Reading an Interface One Swap at a Time: A Nanobody against Immunity Protein 22

The target is Immunity protein 22 from Hymenobacter, and the binder is a nanobody of 112 residues.

Target sequence: MANYMQVNVAELSWEEVKEHIYTLDGSLPDTYVLDVNCDDWYMWVDFINTNYKVVFRYTNEQEHEKIDFAAVLECWNNVDAENWPLARIFVGDIQIRCFFLAEDIIDGDIDPREFKKPDDHLQLIHYLTSISKLLGKQVVVLSEGTRIEDNNRFNPEPLLTIQQGGIWTSEYWL

Starting binder sequence: EVQLVESGGGLVQAGGSLRLSCVASGIDYSVDSMAWYRQPPGNERDWVATILDQLIMYADSVKGRFTVSRDNAKNTLYLQMNSLEPEDTATYYCWDYDNKIWGQGTLVTVSS

The two are predicted to dock like this:
């Protein structure tokens, strides 16, 4: 297995970021915070509801302006696949969609087609950095279909890694 | 209450320089995640430069000519604008990513 060096995202031009991180190949990368607990979820939900426009739905009947975490907990505890929560979080001109896929992972997908100008990238970076600081945890952006291996190793390498001390990509993608 | 106040705009000839300031007010305020935008007359607001903690990025049109910086002790964001061109004529706004607020703007006019 090849070892790849991490590259500070601040060293990339917008053209490099658009070409190599927000590649238009039909796939939707995923943002993840791994190994989260219930307190992390409460903190994240409160932060999202306070700071961003949200469209939340779990019954197919009505959209709500806030994530209703009690409804999410009910869905996790009662395992009813007919009604499942979805939050669309508006971050500047882009969306992050959270499907609440697992109790120990805060998920979110992004659509490379929405990243049309440098500010779209910077809005995502600010969002991810805010989440990392809020929870004291690493945030990653993974290409679609990335395997998460033991000890939270990723195959392939993350498109973005956000943690205290920096924002990184891998030379694998460049 | 958090407020952003820009200053330092004015009339300058092409090739000249200006330094803009954006002062943030509020108890325990931080200028860690800030940006400069500009709105040319009759046009939409365009991104100019951002500072997010240690990440600094510039629009291609200003890279090499403009420098963003901050002074956390004074809660002030700066934009040093050198080698100004008539196309830089705009109202310049600062933006606070954390509080989601804009300043009222400062007008920069670059004459040929």
């Amino acid at each position: 297995m090849a070892n790849y060096m991490q590259v500070n995202v601040a060293e990339l031009s917008w053209e490099e970021v658009k070409e190599h991180i927000y590649t238009l190949d039909g796939s939707l990368p995923d943002t993840y915070v791994l190994d989260v607990n219930c307190d992390d979820w409460y903190m994240w939900v409160d932060f999202i509801n306070t700071n961003y426009k949200v469209v939340f739905r779990y019954t197919n009947e009505q959209e709500h302006e806030k994530i209703d975490f009690a409804a999410v907990l009910e869905c996790w505890n009662n395992v009813d696949a007919e009604n499942w929560p979805l939050a669309r979080i508006f971050v500047g001109d882009i969306q992050i969609r959270c499907f609440f896929l697992a109790e120990d992972i805060i998920d979110g997908d992004i659509d490379p087609r929405e990243f049309k100008k440098p500010d779209d990238h910077l809005q995502l970076i600010h969002y991810l950095t805010s989440i990392s600081k809020l929870l004291g945890k690493q945030v990653v952006v993974l290409s679609e279909g990335t395997r998460i291996e033991d000890n939270n190793r990723f195959n392939p390498e993350p498109l973005l890694t956000i943690q205290q001390g920096g924002i990184w990509t891998s030379e694998y993608w460049l | 209450e958090v407020q952003l106040v820009e200053s330092g705009g004015g009339l300058v000839q092409a090739g000249g320089s200006l330094r803009l300031s954006c002062v943030a007010s509020g108890i325990d305020y931080s200028v860690d995640s800030m940006a400069w935008y500009r709105q040319p007359p009759g046009n939409e607001r365009d991104w100019v430069a951002t500072i997010l903690d240690q990440l600094i990025m510039y629009a291609d049109s200003v890279k090499g000519r403009f420098t963003v910086s901050r002074d956390n002790a004074k809660n002030t964001l700066y934009l040093q604008m050198n080698s100004l061109e008539p196309e830089d004529t705009a109202t310049y706004y600062c933006w606070d990513y954390d509080n989601k607020i804009w300043g009222q703007g400062t007008l920069v006019t670059v004459s040929s």

Residue numbers simply count along each chain as shown, not by an antibody numbering scheme. Both the structures and the verdicts on binding below come from computation; nothing here was measured at the bench.

In the starting model, the nanobody sits mainly on helical parts of the target. Its second binding loop, CDR2, supplies much of the contact. There, binder Thr50 and Met57 lie against target Leu122, Leu52 covers Ile125 and His126, and Leu55 reaches Ala10, Leu122 and Ile125. Binder Asp53 forms a salt bridge with target Lys133. From the framework, Trp47 rests on Pro118, Asp119 and Leu122, while Tyr37 hydrogen-bonds to Asp119. The third loop, CDR3, adds Tyr97 and Asp98 at His126 and Lys100 at Asn51. Each variant below is made from the working design, the best binder so far by prediction, and is judged against it.

1. The first swap is Asp98His, in CDR3. The variant's grip on the target is predicted to be much looser than before, so the starting design remains the working design. Asp98 hydrogen-bonds to target His126; His98 only grazes that residue. Binder Trp47 also loses its contact with Asp119. Replacing a negatively charged acid with an imidazole probably gives up the polar pairing that suits His126.

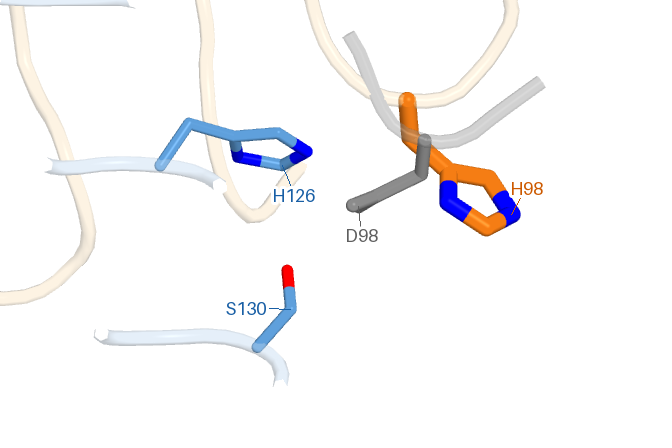
Close-up of Asp98His, with the old side chain in gray, the new one in orange and target residues His126 and Ser130 in blue. The close-ups each come from a single predicted structure, whose polar contacts are dashed; only those that persist from model to model count as bonds in the text.

2. The next variant, Tyr29Ser/Leu55Tyr, changes CDR1 and CDR2 together. Its interface with the target is predicted to bind better, and it becomes the working design. Residue 29 has no steady target contact before or after. At 55, leucine touches Ala10, Leu122 and Ile125; tyrosine keeps all three, adds Val9 and Ile167, and hydrogen-bonds to His121. Trp47 loses Asp119. Tyrosine's larger, partly polar side chain plausibly helps, but the two swaps are not separated here.

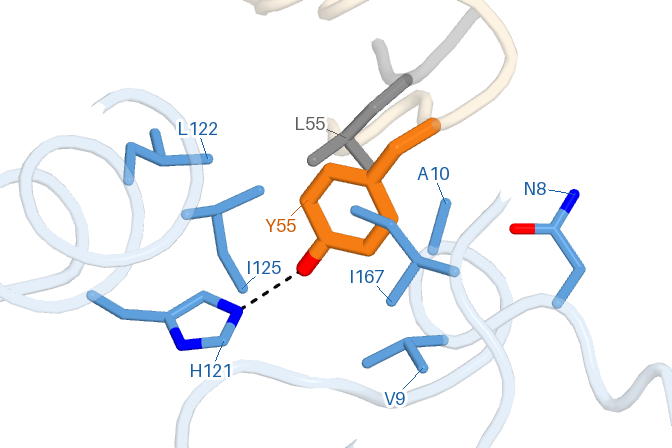
Close-up of Leu55Tyr with target residues Asn8, Val9, Ala10, His121, Leu122, Ile125 and Ile167.

3. Thr50Met alters a CDR2 residue that lies against target Leu122. Applied to the working design, it is predicted to disfavor binding strongly, and it is not kept. Met50 still touches Leu122, and binder Asp60 gains Ser13. However, Tyr55 loses both its hydrogen bond to His121 and its contact with Leu122, and Met57 loses Trp14. The likely reason is size: the longer methionine may crowd its neighbors.

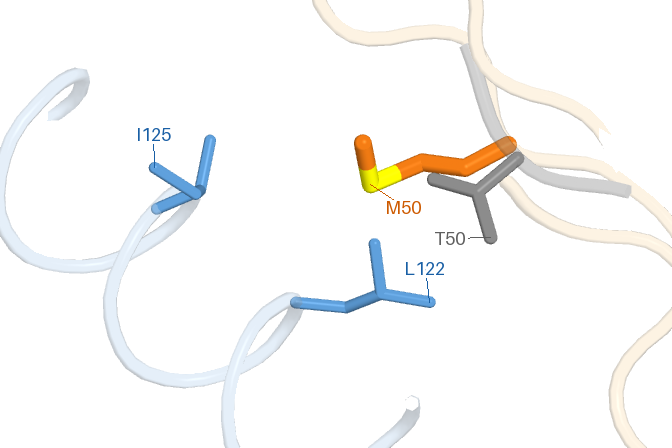
Close-up of Thr50Met with target residues Leu122 and Ile125.

4. Leu52Arg places a charged side chain in the middle of CDR2. Against the target, this variant is predicted to perform far worse than the working design, which stands unchanged. Leu52 covers target Ile125 and His126. The model cannot place Arg52 reliably, so its new contacts cannot be read. A long, positively charged side chain is probably a poor substitute for leucine beside nonpolar Ile125.

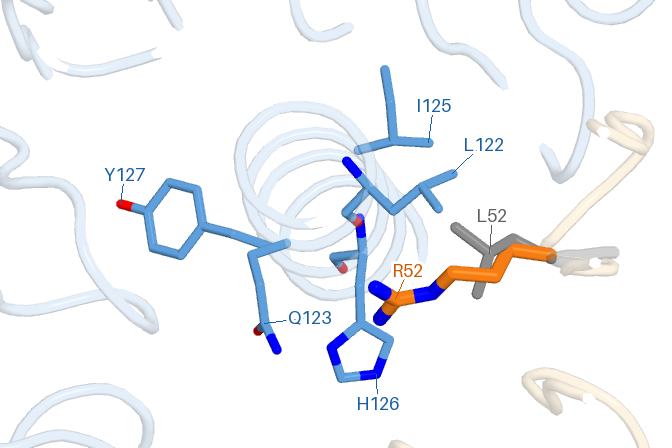
Close-up of Leu52Arg, laid onto the earlier design's pose, with target residues Leu122, Gln123, Ile125, His126 and Tyr127.

5. Ser33Lys/Asp53Lys introduces two lysines, one in CDR1 and one in CDR2. If the binder is edited this way, it is predicted to bind the target much less strongly, and the working design stays as it was. Ser33 has only a glancing contact with His126, whereas Asp53 forms a salt bridge with target Lys133. Neither new lysine has a dependable placement. Lys53 would replace an attraction to Lys133 with a like charge, a probable cost, though the pair cannot be apportioned.

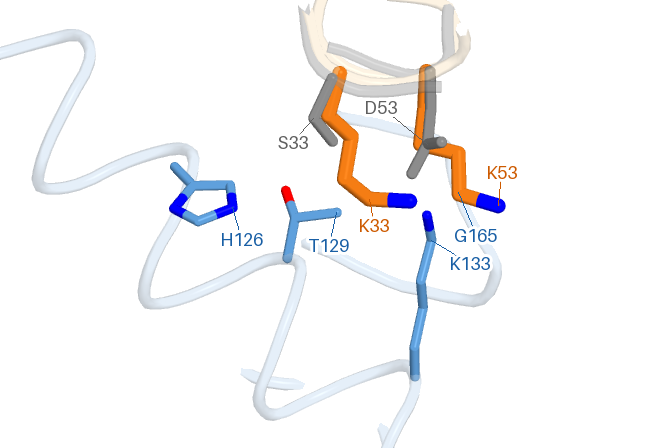
Close-up of Ser33Lys/Asp53Lys, laid onto the earlier design's pose, with target residues His126, Thr129, Lys133 and Gly165.

6. Leu52Phe returns to position 52 with an aromatic ring. Relative to the working design, it probably binds worse, by prediction, and is set aside. Phe52 keeps leucine's contacts with Ile125 and His126 and adds Leu122, but binder Tyr55 loses Leu122. The bulkier ring may be taking space that Tyr55 had used, so the gain at one residue is offset at another.

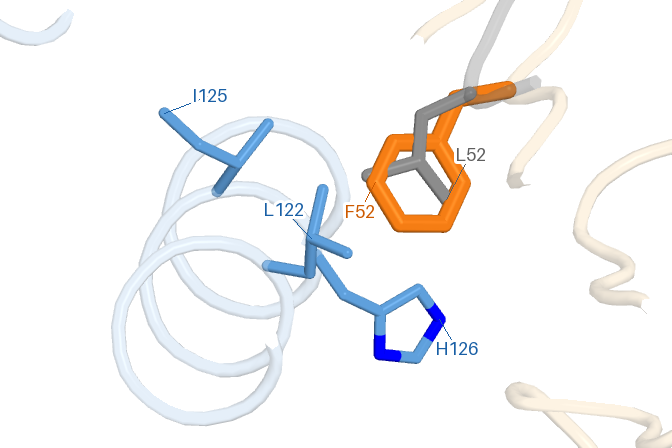
Close-up of Leu52Phe with target residues Leu122, Ile125 and His126.

7. Asp53Leu replaces a charged CDR2 residue with a nonpolar one. The variant's grip on the target is predicted to be tighter than before, and it becomes the working design. Asp53's salt bridge with target Lys133 disappears, and Leu53 lies against Gly165 instead. Nearby, Leu52 gains Leu122, while Gln54 gains a backbone-to-backbone hydrogen bond with Gly165 and contact with Gly166. Tyr37 loses its hydrogen bond to Asp119, and Tyr55 loses Val9 and Ala10. Leucine needs no charged partner, which may suit the surface beside Gly165.

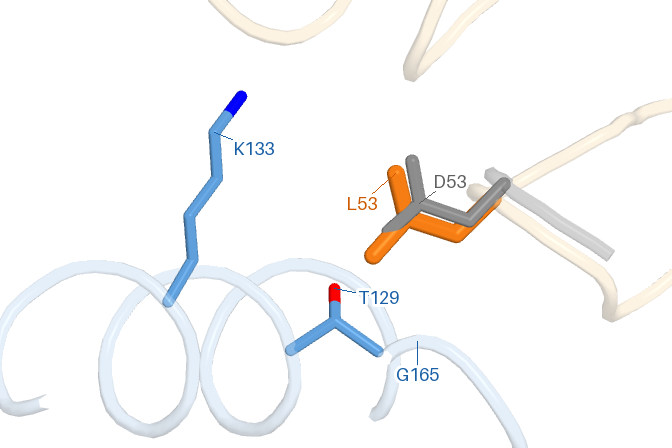
Close-up of Asp53Leu with target residues Thr129, Lys133 and Gly165.

8. Ser30Trp puts a large aromatic side chain in CDR1. For this variant, the interface with the target is predicted to bind worse, and the swap is dropped. Neither Ser30 nor Trp30 makes a steady target contact. The visible losses are at Gln54, which gives up its backbone hydrogen bond with Gly165 and its packing against Gly165 and Gly166. The contacts do not show how residue 30 causes this.

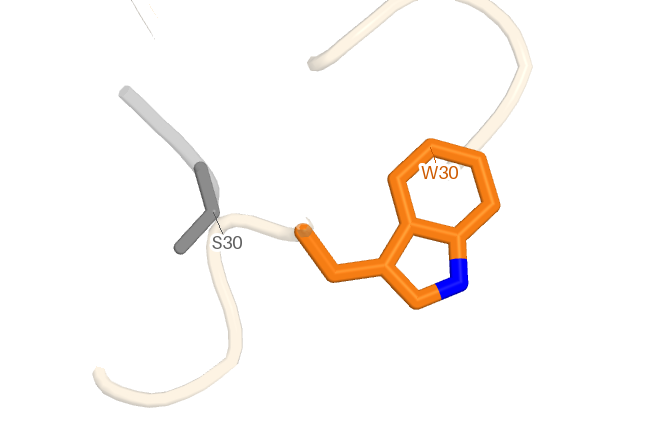
Close-up of Ser30Trp, where no target residue is close enough to be drawn.

9. Tyr55Val trims the CDR2 tyrosine to a small, nonpolar side chain. Applied to the working design, it is predicted to disfavor binding strongly, and it is not carried forward. Tyr55 touches Leu12, His121, Leu122, Ile125 and Ile167 and hydrogen-bonds to His121; Val55 keeps only Ile167. Tyr37 regains its hydrogen bond to Asp119, but Asp32 loses a salt bridge with Lys133, Leu52 loses Leu122 and Gln54 loses its backbone bond with Gly165. Valine is probably too small, and it lacks a polar group for His121.

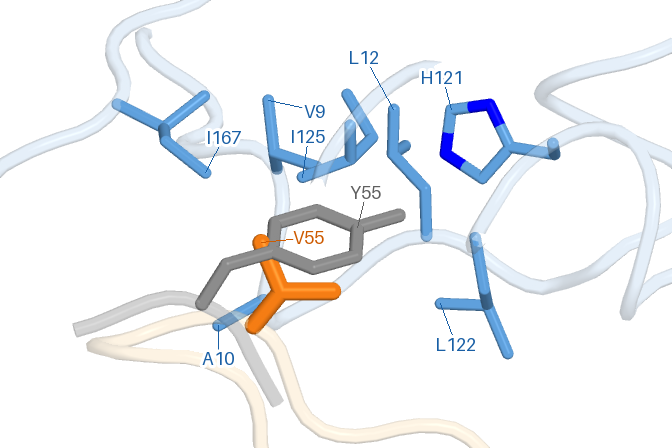
Close-up of Tyr55Val with target residues Val9, Ala10, Leu12, His121, Leu122, Ile125 and Ile167.

10. Ile56Gly removes a CDR2 side chain altogether. Against the target, this variant is predicted to perform worse than the working design, which is retained. The backbone of Ile56 hydrogen-bonds with the backbone of target Ala10; Gly56 has no steady contact, and the whole pose shifts. Gln54 loses Gly165 and Gly166, though Tyr37 regains Asp119. Glycine's extra flexibility may make this stretch of loop harder to hold in place.

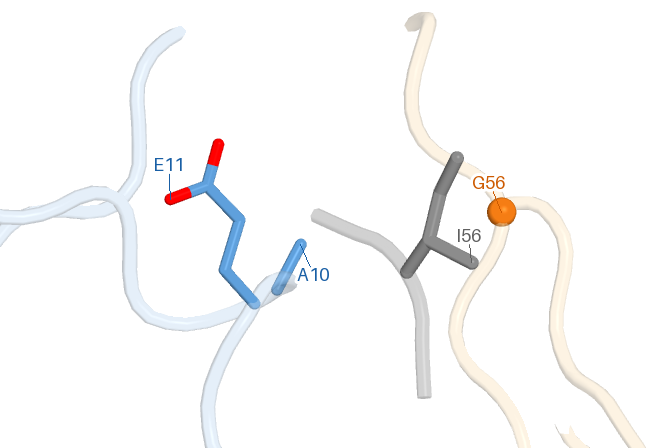
Close-up of Ile56Gly with target residues Ala10 and Glu11.

11. Ile56Leu exchanges one branched nonpolar side chain for another at the same position. With this edit, the binder is predicted to bind the target about as strongly, and the working design is left unchanged. The backbone hydrogen bond with Ala10 is present before and after. Because the two side chains are alike in size and polarity, a near-tie is unsurprising.

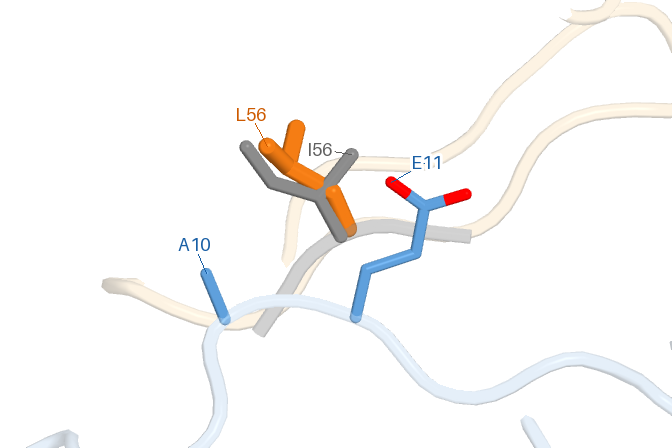
Close-up of Ile56Leu with target residues Ala10 and Glu11.

12. Leu52Thr tries a smaller, more polar residue at position 52. Relative to the working design, it probably binds far worse, by prediction, and it is rejected. Leu52 now covers target Leu122, Ile125 and His126, but Thr52 cannot be positioned with confidence, so its contacts remain unknown. Threonine likely offers too little nonpolar surface for Leu122 and Ile125.

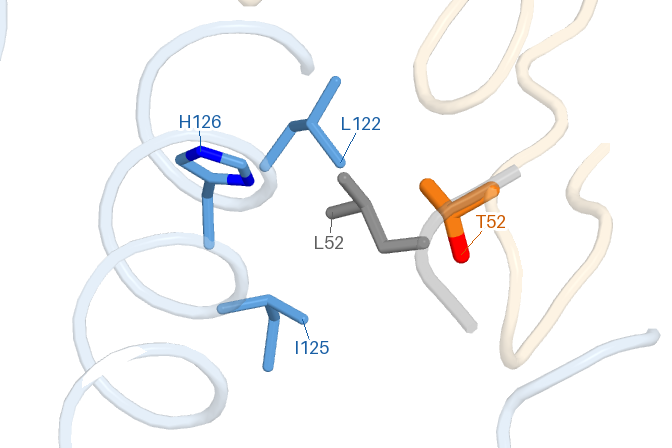
Close-up of Leu52Thr with target residues Leu122, Ile125 and His126.

13. Tyr55Leu restores the starting residue at position 55, now in a changed background. The variant's grip on the target is predicted to be much looser than before, so Tyr55 stays. Leu55 touches Val9, Ala10 and Ile167, but the contacts with Leu12, His121, Leu122 and Ile125 go, as does the hydrogen bond to His121. Gln54 also loses its backbone bond with Gly165, while Tyr37 regains Asp119. Leucine is nonpolar and cannot replace tyrosine's hydrogen bond, a likely part of the cost.

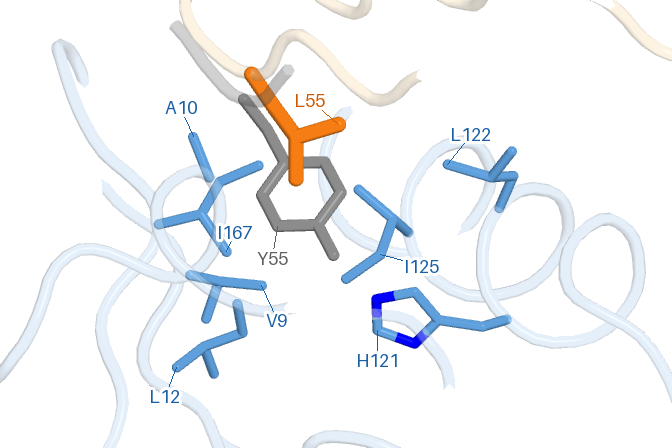
Close-up of Tyr55Leu with target residues Val9, Ala10, Leu12, His121, Leu122, Ile125 and Ile167.

14. Met57Tyr puts an aromatic ring near the end of CDR2. For this variant, the interface with the target is predicted to bind far worse, and Met57 is kept. Methionine touches Ser13, His121 and Leu122; tyrosine touches Ala10 and Leu122, and the pose shifts. Tyr37 gains Asp119 and Tyr97 gains Gln123, but Asp32 loses its salt bridge with Lys133, Leu52 loses Leu122 and Gln54 loses its backbone bond with Gly165. The rigid ring probably fits less easily than flexible methionine.

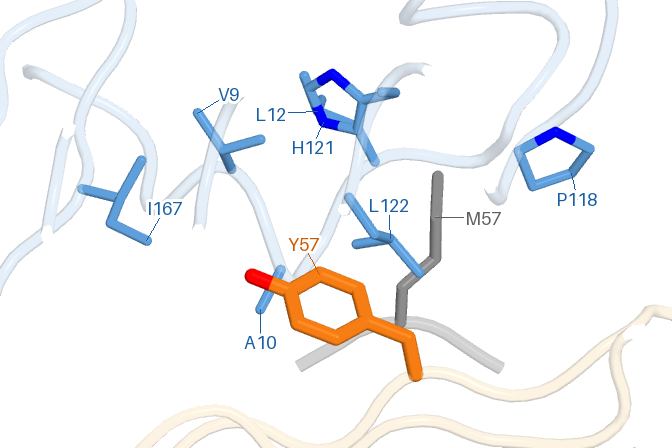
Close-up of Met57Tyr with target residues Val9, Ala10, Leu12, Pro118, His121, Leu122 and Ile167.

15. Asp32Glu/Leu53Phe pairs a CDR1 swap with a CDR2 swap. Applied to the working design, it is predicted to be roughly binding-neutral, and it is not adopted. Glu32 preserves the salt bridge with target Lys133, as expected for another acid. Phe53 keeps Gly165 and adds Thr129 and Lys133, while Gln54 loses Gly166. The gains and loss may balance, but the separate effects of the two swaps are unknown.

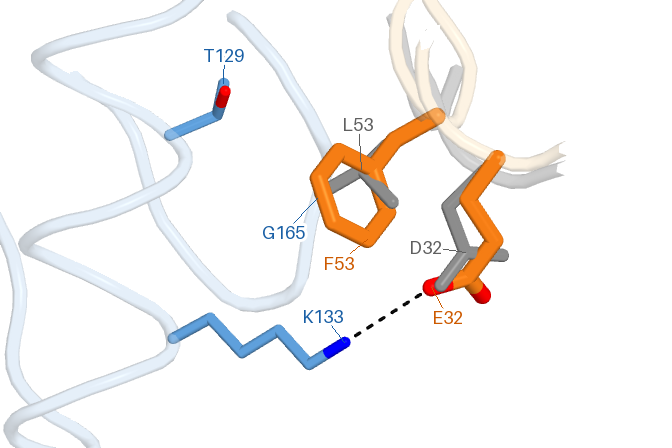
Close-up of Asp32Glu/Leu53Phe with target residues Thr129, Lys133 and Gly165.

16. Tyr58Arg changes a CDR2 residue that lies against target Glu11. Against the target, this variant is predicted to perform better than the working design, and it takes that place. Arg58 forms a salt bridge with Glu11 where Tyr58 had only packed against it. Pairing a positive side chain with a negative one is the likely benefit.

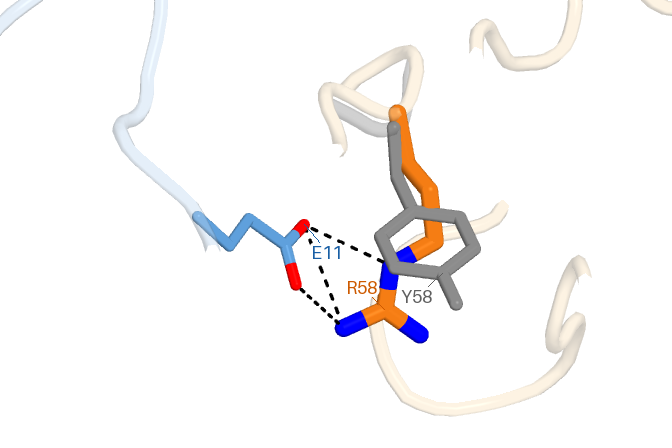
Close-up of Tyr58Arg with target residue Glu11.

The last variant is the best overall. It carries Tyr29Ser, Asp53Leu, Leu55Tyr and Tyr58Arg, and is predicted to bind far better than the starting design.

Final binder sequence: EVQLVESGGGLVQAGGSLRLSCVASGIDSSVDSMAWYRQPPGNERDWVATILLQYIMRADSVKGRFTVSRDNAKNTLYLQMNSLEPEDTATYYCWDYDNKIWGQGTLVTVSS

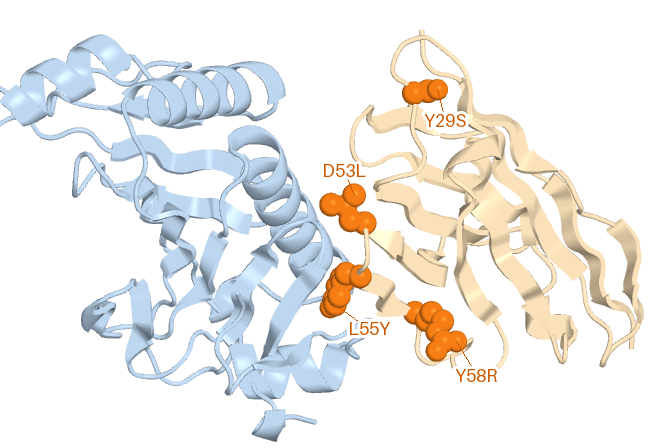
The whole final complex, with the target in pale blue, the binder in pale orange and the side chains that differ from the start as orange spheres.

What does this target want from a binder? The predictions favor a CDR2 that is mostly nonpolar, with polar groups at a few defined places. Position 52 is best served by leucine, which covers target Leu122, Ile125 and His126; phenylalanine is predicted to be worse, and arginine and threonine far worse. Position 55 favors tyrosine, which combines broad contact with a hydrogen bond to His121; valine and leucine both fall well short. Position 57 favors methionine over tyrosine, and position 50 favors threonine over methionine, so added bulk is no safe route to a better fit.

Position 56 accepts isoleucine or leucine about equally, but not glycine. Position 53 favors leucine over aspartate beside Gly165. Phenylalanine may also serve there, though it was tried only alongside Asp32Glu, and lysine fared badly only in company with Ser33Lys.

Charge helps where it has a partner. An acid at position 32 can pair with target Lys133, arginine at 58 with Glu11, and aspartate at 98 can hydrogen-bond to His126, where histidine is predicted to be far worse. Trp47, against Pro118 and Leu122, and Lys100, hydrogen-bonded to the backbone of Asn51, also belong to the final interface, but neither was varied. What the predictions advise against is charge over the Leu122 and Ile125 surface, oversized side chains at positions 50 and 57, and a bulky tryptophan at position 30, even though that residue does not touch the target.